The target is a nucleotidyltransferase domain protein from Campylobacter hominis.

Target sequence: MDNVILPKNTQKELIDIIVKFNPKEIWIFGSFAKGEAKFSSDIDLFIVQKKNCIISHKAVILLRKELNEFGKKYGLEIDVFYDTKKGIKNKILHNDEFYISVFSNAAKIYDTKSSSLSEILKQNSFFHKIWLKFYNFFKTLKEKICKT

Starting nanobody, numbered sequentially along the chain: DVQLVESGGGLVQPGGSLRLSCAASGRTSSIYAMGWFRQAPGKAREFVVAIDRDGNTKDAVSLEGRFTISRDNAKNTVYLQINSLRPEDTAVYYCASQTEPSLFPTKKPEFYQYWGQGTLVTVSS

Backbone model:
């Protein structure tokens, strides 16, 4: 179940920006996730990468630009960290204080399991030819934004 | 592990300028960002400025742009230029490194894994 931590439209806009970069999950942590946010509080985000899509340096630059514009629009400062699920698990198993602190009170706001594009396209057999175009488009996008 | 050594602290007059240096050694390829913090007597440690490996910076808004960070990648060194010094800038200045991947340099000290010993800046009035 995906949480609503920010105003719905603001959170949707934030998610829409990040989803273009093919994340596995998006988490909010820190003051917003604890319900302790104050005027001018930072939004603290953790992007969980897919095992098969490590965000490329070019994609990081583009994502940074879009998030800076989002932050200016809403008067918010944003901290964003990223790692794979395996990386997070390894850090927690080795008692990394930062990772434990982050995920102790984090709220998941996006998960690809509930909105997998490939599953949605397969369920819509009416557009089988459209699915083939989408598949080729996403394959090209993955090669552009991910290092394998 | 990363080791950080600050230098350049000292006694300065109000209105003056000072440049601090922080040299990183060890596993420097693991550094995503470097930043400066300060701690005045009897006060909590406070964020000053940070710079990431791509040159993006974050400044403490309360310091009104008087503090500028720069980086020399060849020397694995960051510099803090402090201008228009005021008595309230008297503090121990700490260099810190962030080794966890992030999109932006952070102002939060808990996200910095390695810290220098600090260098004292005294602004006499």

All structures and outcomes here are computed, and none is an experimental measurement.

What happens with leucine in place of Phe104, in the binder's CDR3 loop?

Result: The variant scores below the starting design, which remains the incumbent. Phe104 rests against the target's Arg64, Leu67, Asn68 and Val80. The variant cannot be placed reliably, but leucine may be too small to cover this largely helical patch.

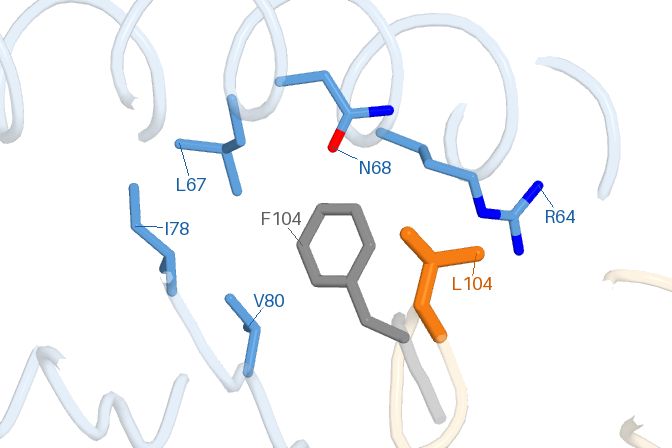
Leucine in place of Phe104 near target Arg64, Leu67 and Asn68, with the old side chain gray, the new one orange and target residues blue. In every panel, a dashed line is a polar contact in that particular model; the description keeps to bonds found in a majority of the models.

How does tryptophan in place of Asp52, in CDR2, fare?

Result: It is disfavored by the calculation and dropped. Asp52 forms a salt bridge with target Arg64, which a bulky, neutral ring cannot preserve. That loss is a plausible cause, though the new binding geometry is uncertain.

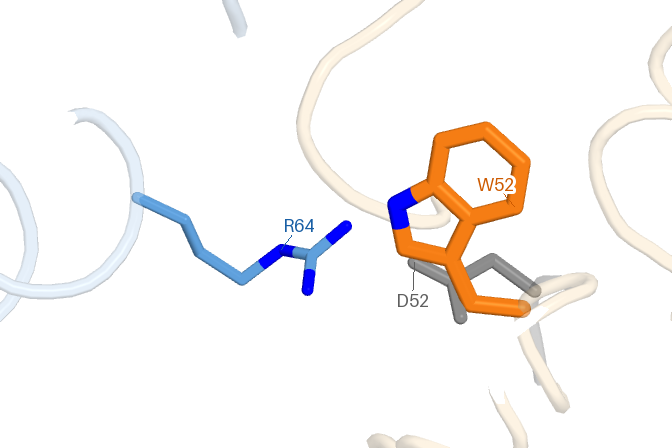
Tryptophan in place of Asp52, with target Arg64.

What about proline in place of Ser102, in CDR3?

Result: Predicted affinity decreases sharply, and the incumbent stays. Ser102 touches target Phe81, while its neighbors make backbone hydrogen bonds with target Tyr82 and Val80. No dependable pose emerges, but proline's constrained backbone could distort this strand-like pairing.

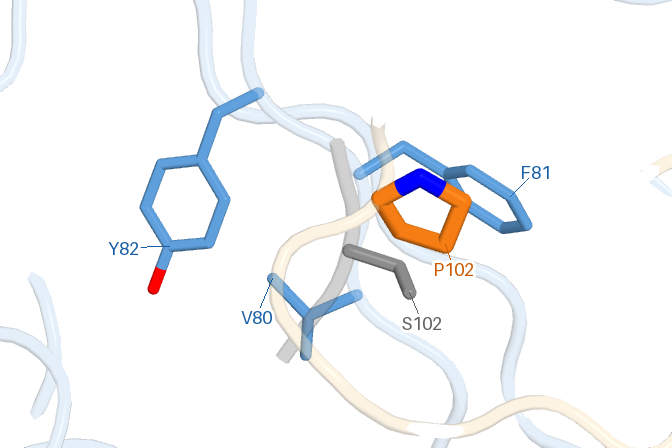
Proline in place of Ser102, beside target Val80, Phe81 and Tyr82.

What follows from tyrosine in place of both Asp54, in CDR2, and Phe104?

Result: The pair is predicted to impair binding and is discarded. Position 54 trades its salt bridge with target Arg64 for contact with target His57. Tyr104 gains hydrogen bonds to the target's Asn68 and Arg64 backbone, and touches Ile78 instead of Leu67. These gains may not repay the lost charge pair, but neither substitution is isolated.

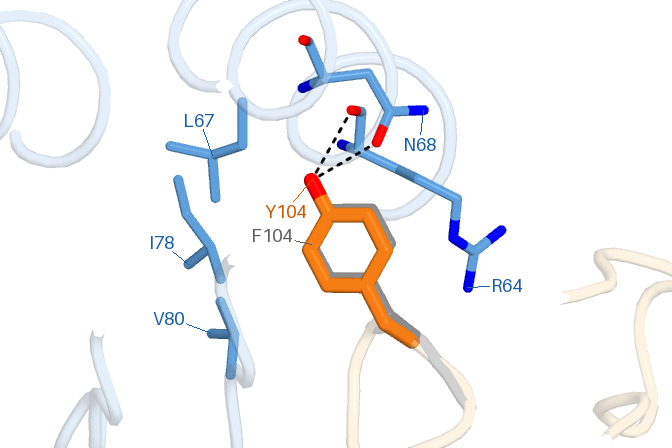
Tyrosine in place of Phe104, among target Arg64, Leu67, Asn68, Ile78 and Val80.

Within CDR3, what is the effect of tyrosine in place of Thr106 with isoleucine in place of Phe111?

Result: This variant scores far below the incumbent and is set aside. Thr106 hydrogen-bonds to target Asp79 and touches Phe81, while Phe111 nestles against the target's aromatic Phe29, Phe81 and Phe98. With the pose unresolved, crowding at 106 and loss of the ring at 111 both remain possible causes.

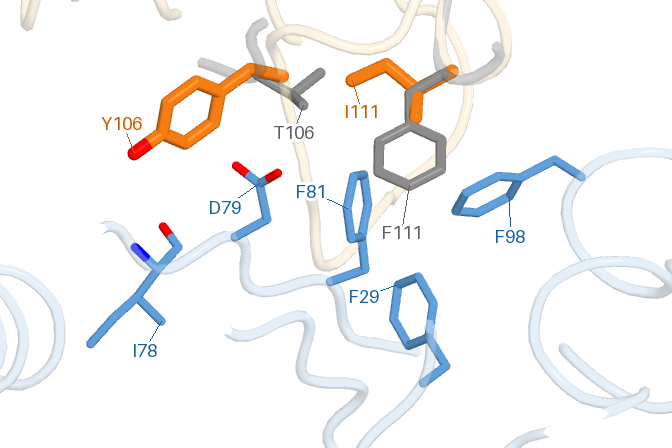
Tyrosine in place of Thr106 and isoleucine in place of Phe111, laid onto the earlier pose near target Phe29, Asp79, Phe81 and Phe98.

How about alanine in place of Leu103, also in CDR3, with serine in place of Phe111?

Result: The variant is predicted to bind more weakly and is not kept. Leu103 lies against target Val60, Leu63, Val80 and Tyr82. Both substitutions shrink hydrophobic side chains, probably sacrificing buried surface, although the model gives no trustworthy placement.

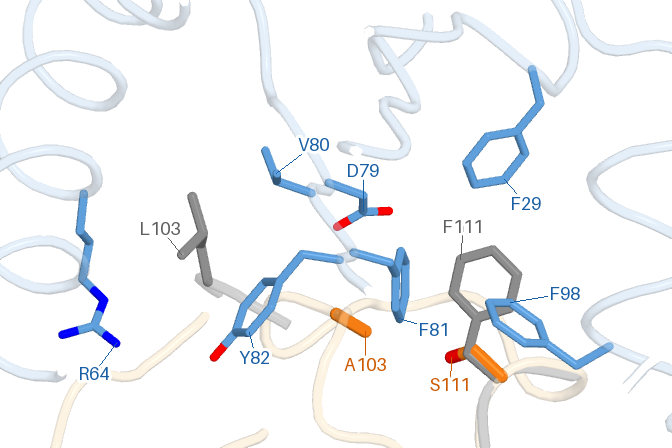
Alanine in place of Leu103 and serine in place of Phe111, laid onto the earlier pose near target Phe29, Val80, Phe81, Tyr82 and Phe98.

What comes of serine in place of CDR3's Pro101 with aspartate in place of Phe111?

Result: The calculation strongly disfavors the combination, so the incumbent stands. Pro101 lies against target Tyr82 and pairs with its backbone. The new pose is uncertain, but serine may loosen the loop, and aspartate would bring a negative charge to the aromatic cluster.

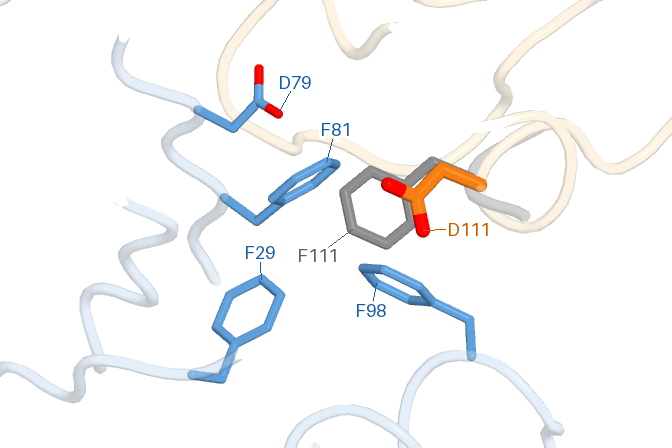
Aspartate in place of Phe111, laid onto the earlier pose near target Phe29, Asp79, Phe81 and Phe98.

What does phenylalanine in place of Leu103 do?

Result: Predicted affinity decreases, and leucine stays. The ring retains leucine's hydrophobic partners and its backbone hydrogen bonds with target Arg64 and Val80, and also reaches target Ile47. The contacts do not explain the decline.

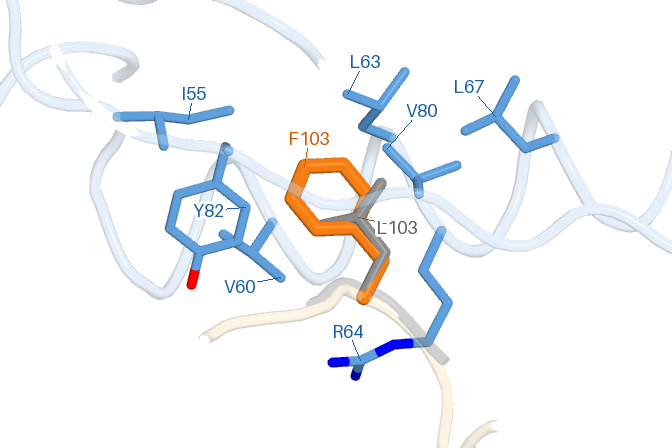
Phenylalanine in place of Leu103, among target Val60, Leu63, Val80 and Tyr82.

How does tyrosine in place of Phe111 compare?

Result: The variant is predicted to bind more tightly and becomes the incumbent. The ring still meets target Phe29, Phe81 and Phe98, now also touches Asp44 and Asp79, and hydrogen-bonds to Asp44. Binder Glu100 gains contact with target Phe81. Tyrosine seems suited to an aromatic pocket with an acidic rim.

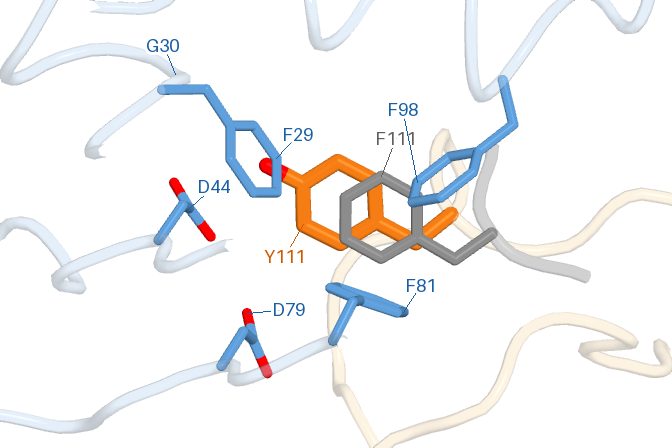
Tyrosine in place of Phe111, with target Phe29, Asp44, Asp79, Phe81 and Phe98.

What happens with methionine in place of Pro101?

Result: It scores below the incumbent and is left out. Both residues touch target Tyr82 and hydrogen-bond with its backbone, so the contacts offer no explanation.

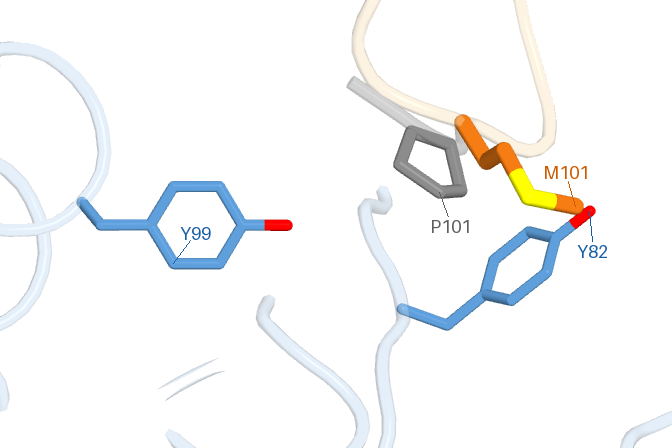
Methionine in place of Pro101, near target Tyr82 and Tyr99.

What is the effect of glutamine in place of Glu100, in CDR3?

Result: The substitution is predicted to improve binding and joins Tyr111 in the incumbent. Glutamine keeps the packing on target Phe81 and Phe98 but gives up a salt bridge with Lys91 and a hydrogen bond and packing with Tyr99. Binder Tyr111 also loses contact with target Asp79. Glutamate sat close to target Asp96, so relief of charge repulsion may outweigh these losses.

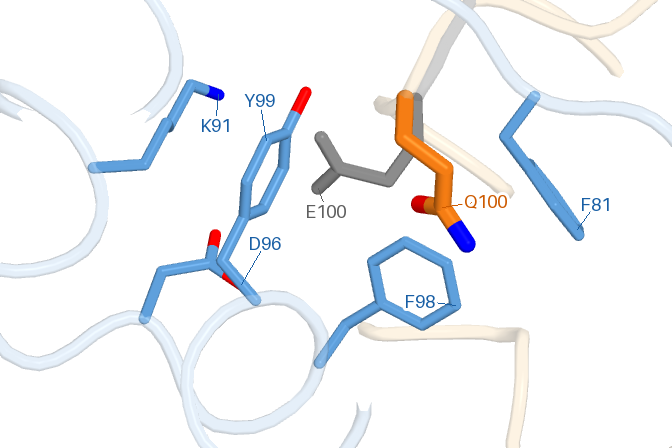
Glutamine in place of Glu100, with target Phe81, Lys91, Asp96, Phe98 and Tyr99.

What about methionine in place of Gln113, late in CDR3?

Result: Predicted affinity is essentially unchanged, and Gln113 stays. Glutamine has no consistent target partner and methionine only grazes target Asp96, suggesting a peripheral position.

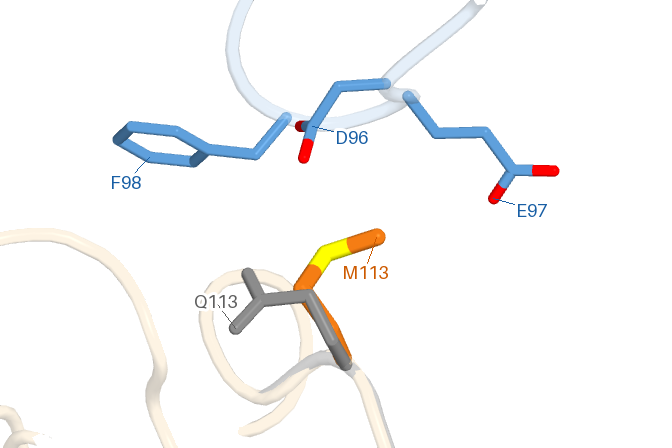
Methionine in place of Gln113, near target Asp96, Glu97 and Phe98.

How does methionine in place of both Gln100 and Pro101 fare?

Result: The variant scores about level with the incumbent and is not adopted. Met100 adds target Tyr99 to its contacts with Phe81 and Phe98, and Met101 keeps Tyr82 while reaching Asp83. The extra packing brings no evident net benefit.

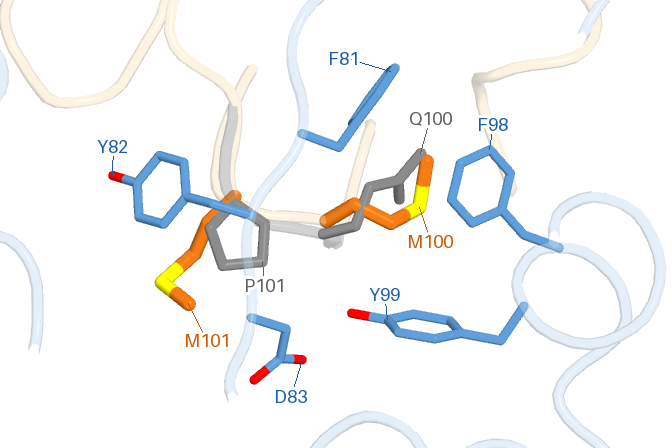
Methionine in place of Gln100 and Pro101, near target Phe81, Tyr82, Asp83, Phe98 and Tyr99.

What does valine in place of Ser102 do?

Result: The calculation shows no clear preference, so serine remains. Valine likewise touches target Phe81. Target Asp79 loses its hydrogen bond with binder Thr106, which now simply rests against it, and its salt bridge with binder Lys108. A compact nonpolar residue appears tolerable here.

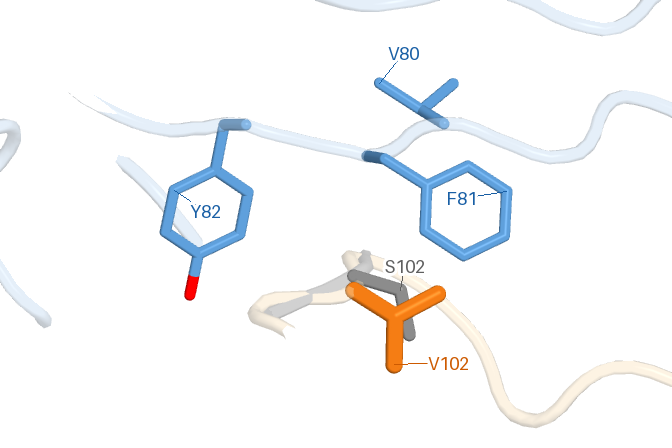
Valine in place of Ser102, beside target Val80, Phe81 and Tyr82.

What follows from methionine in place of Pro101 with arginine in place of Lys107, both in CDR3?

Result: Predicted affinity increases, and both substitutions enter the incumbent. Met101 preserves the contacts with target Tyr82. Whereas Lys107 paired with target Glu77, Arg107 lies against it and forms a salt bridge with target Asp42. Glu77 now pairs with Lys58 of the binder's CDR2. This rearrangement may explain the gain, since Met101 alone was disfavored on an earlier incumbent, but Arg107 is never tested separately.

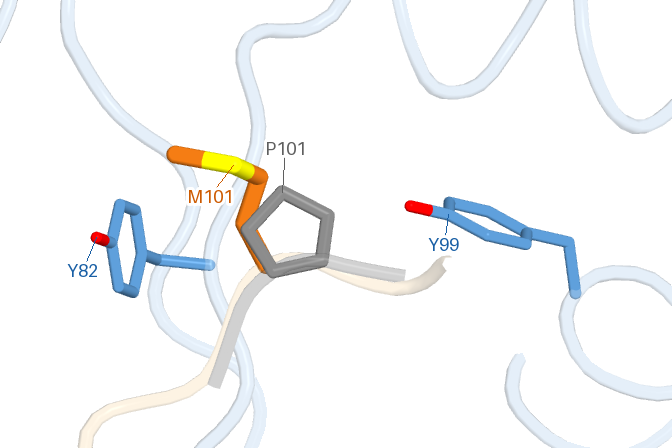
Methionine in place of Pro101, near target Tyr82 and Tyr99.

How about arginine in place of Ser102?

Result: The variant is predicted to bind much more weakly and is discarded. Arg102 keeps contact with target Phe81 and gains a salt bridge with Asp79, while binder Arg107 switches its salt bridge from target Asp42 to Glu77. Another long, positive side chain may disturb the charge network, though the contacts hardly account for so large a drop.

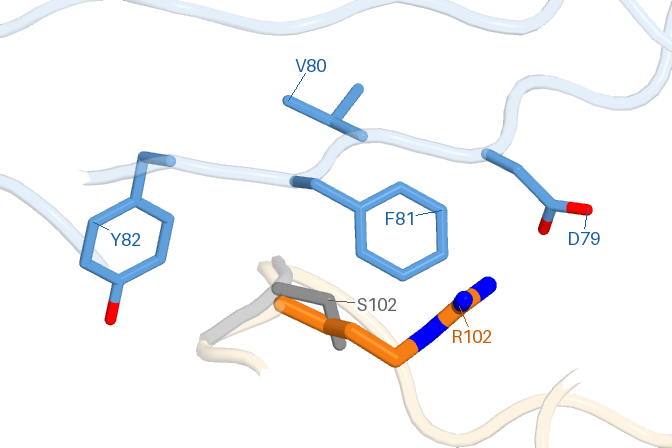
Arginine in place of Ser102, with target Asp79, Val80, Phe81 and Tyr82.

The best design carries Gln100, Met101, Arg107 and Tyr111. It scores far above the starting nanobody, with a confidently predicted interface.

Final sequence: DVQLVESGGGLVQPGGSLRLSCAASGRTSSIYAMGWFRQAPGKAREFVVAIDRDGNTKDAVSLEGRFTISRDNAKNTVYLQINSLRPEDTAVYYCASQTQMSLFPTRKPEYYQYWGQGTLVTVSS

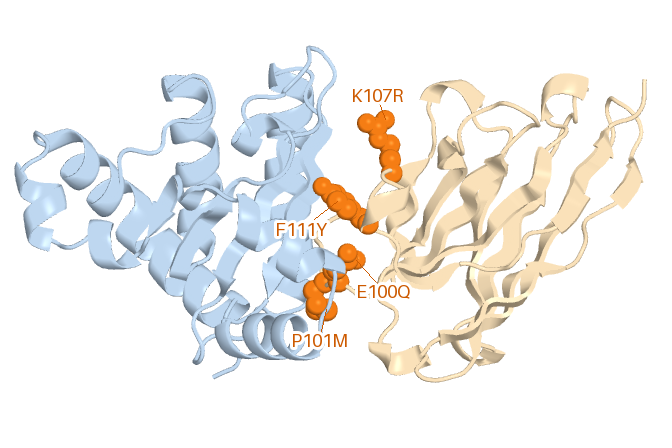
The final complex, with the target pale blue, the binder pale orange and the substituted side chains as orange spheres.

Against this target, the predictions favor a CDR3 whose residues 101 and 103 pair with the backbone of target Tyr82 and Val80, with a compact residue such as serine or valine between them. They favor leucine at 103 and phenylalanine at 104 against the target's helix, tyrosine at 111 where the aromatic cluster meets Asp44, and neutral glutamine at 100 near target Asp96.

Complementary charges surround this core in the best model. Binder Asp52 and Asp54 engage target Arg64, while binder Lys58, Arg107 and Lys108 face the target's acidic Glu77, Asp42, Asp44 and Asp79, the last also hydrogen-bonded by binder Thr106.

The predictions argue against proline or arginine at 102, phenylalanine at 103, leucine at 104 and tryptophan at 52. Removing the acid at 54 or the ring at 111 also looks unfavorable, though that evidence comes only from paired substitutions.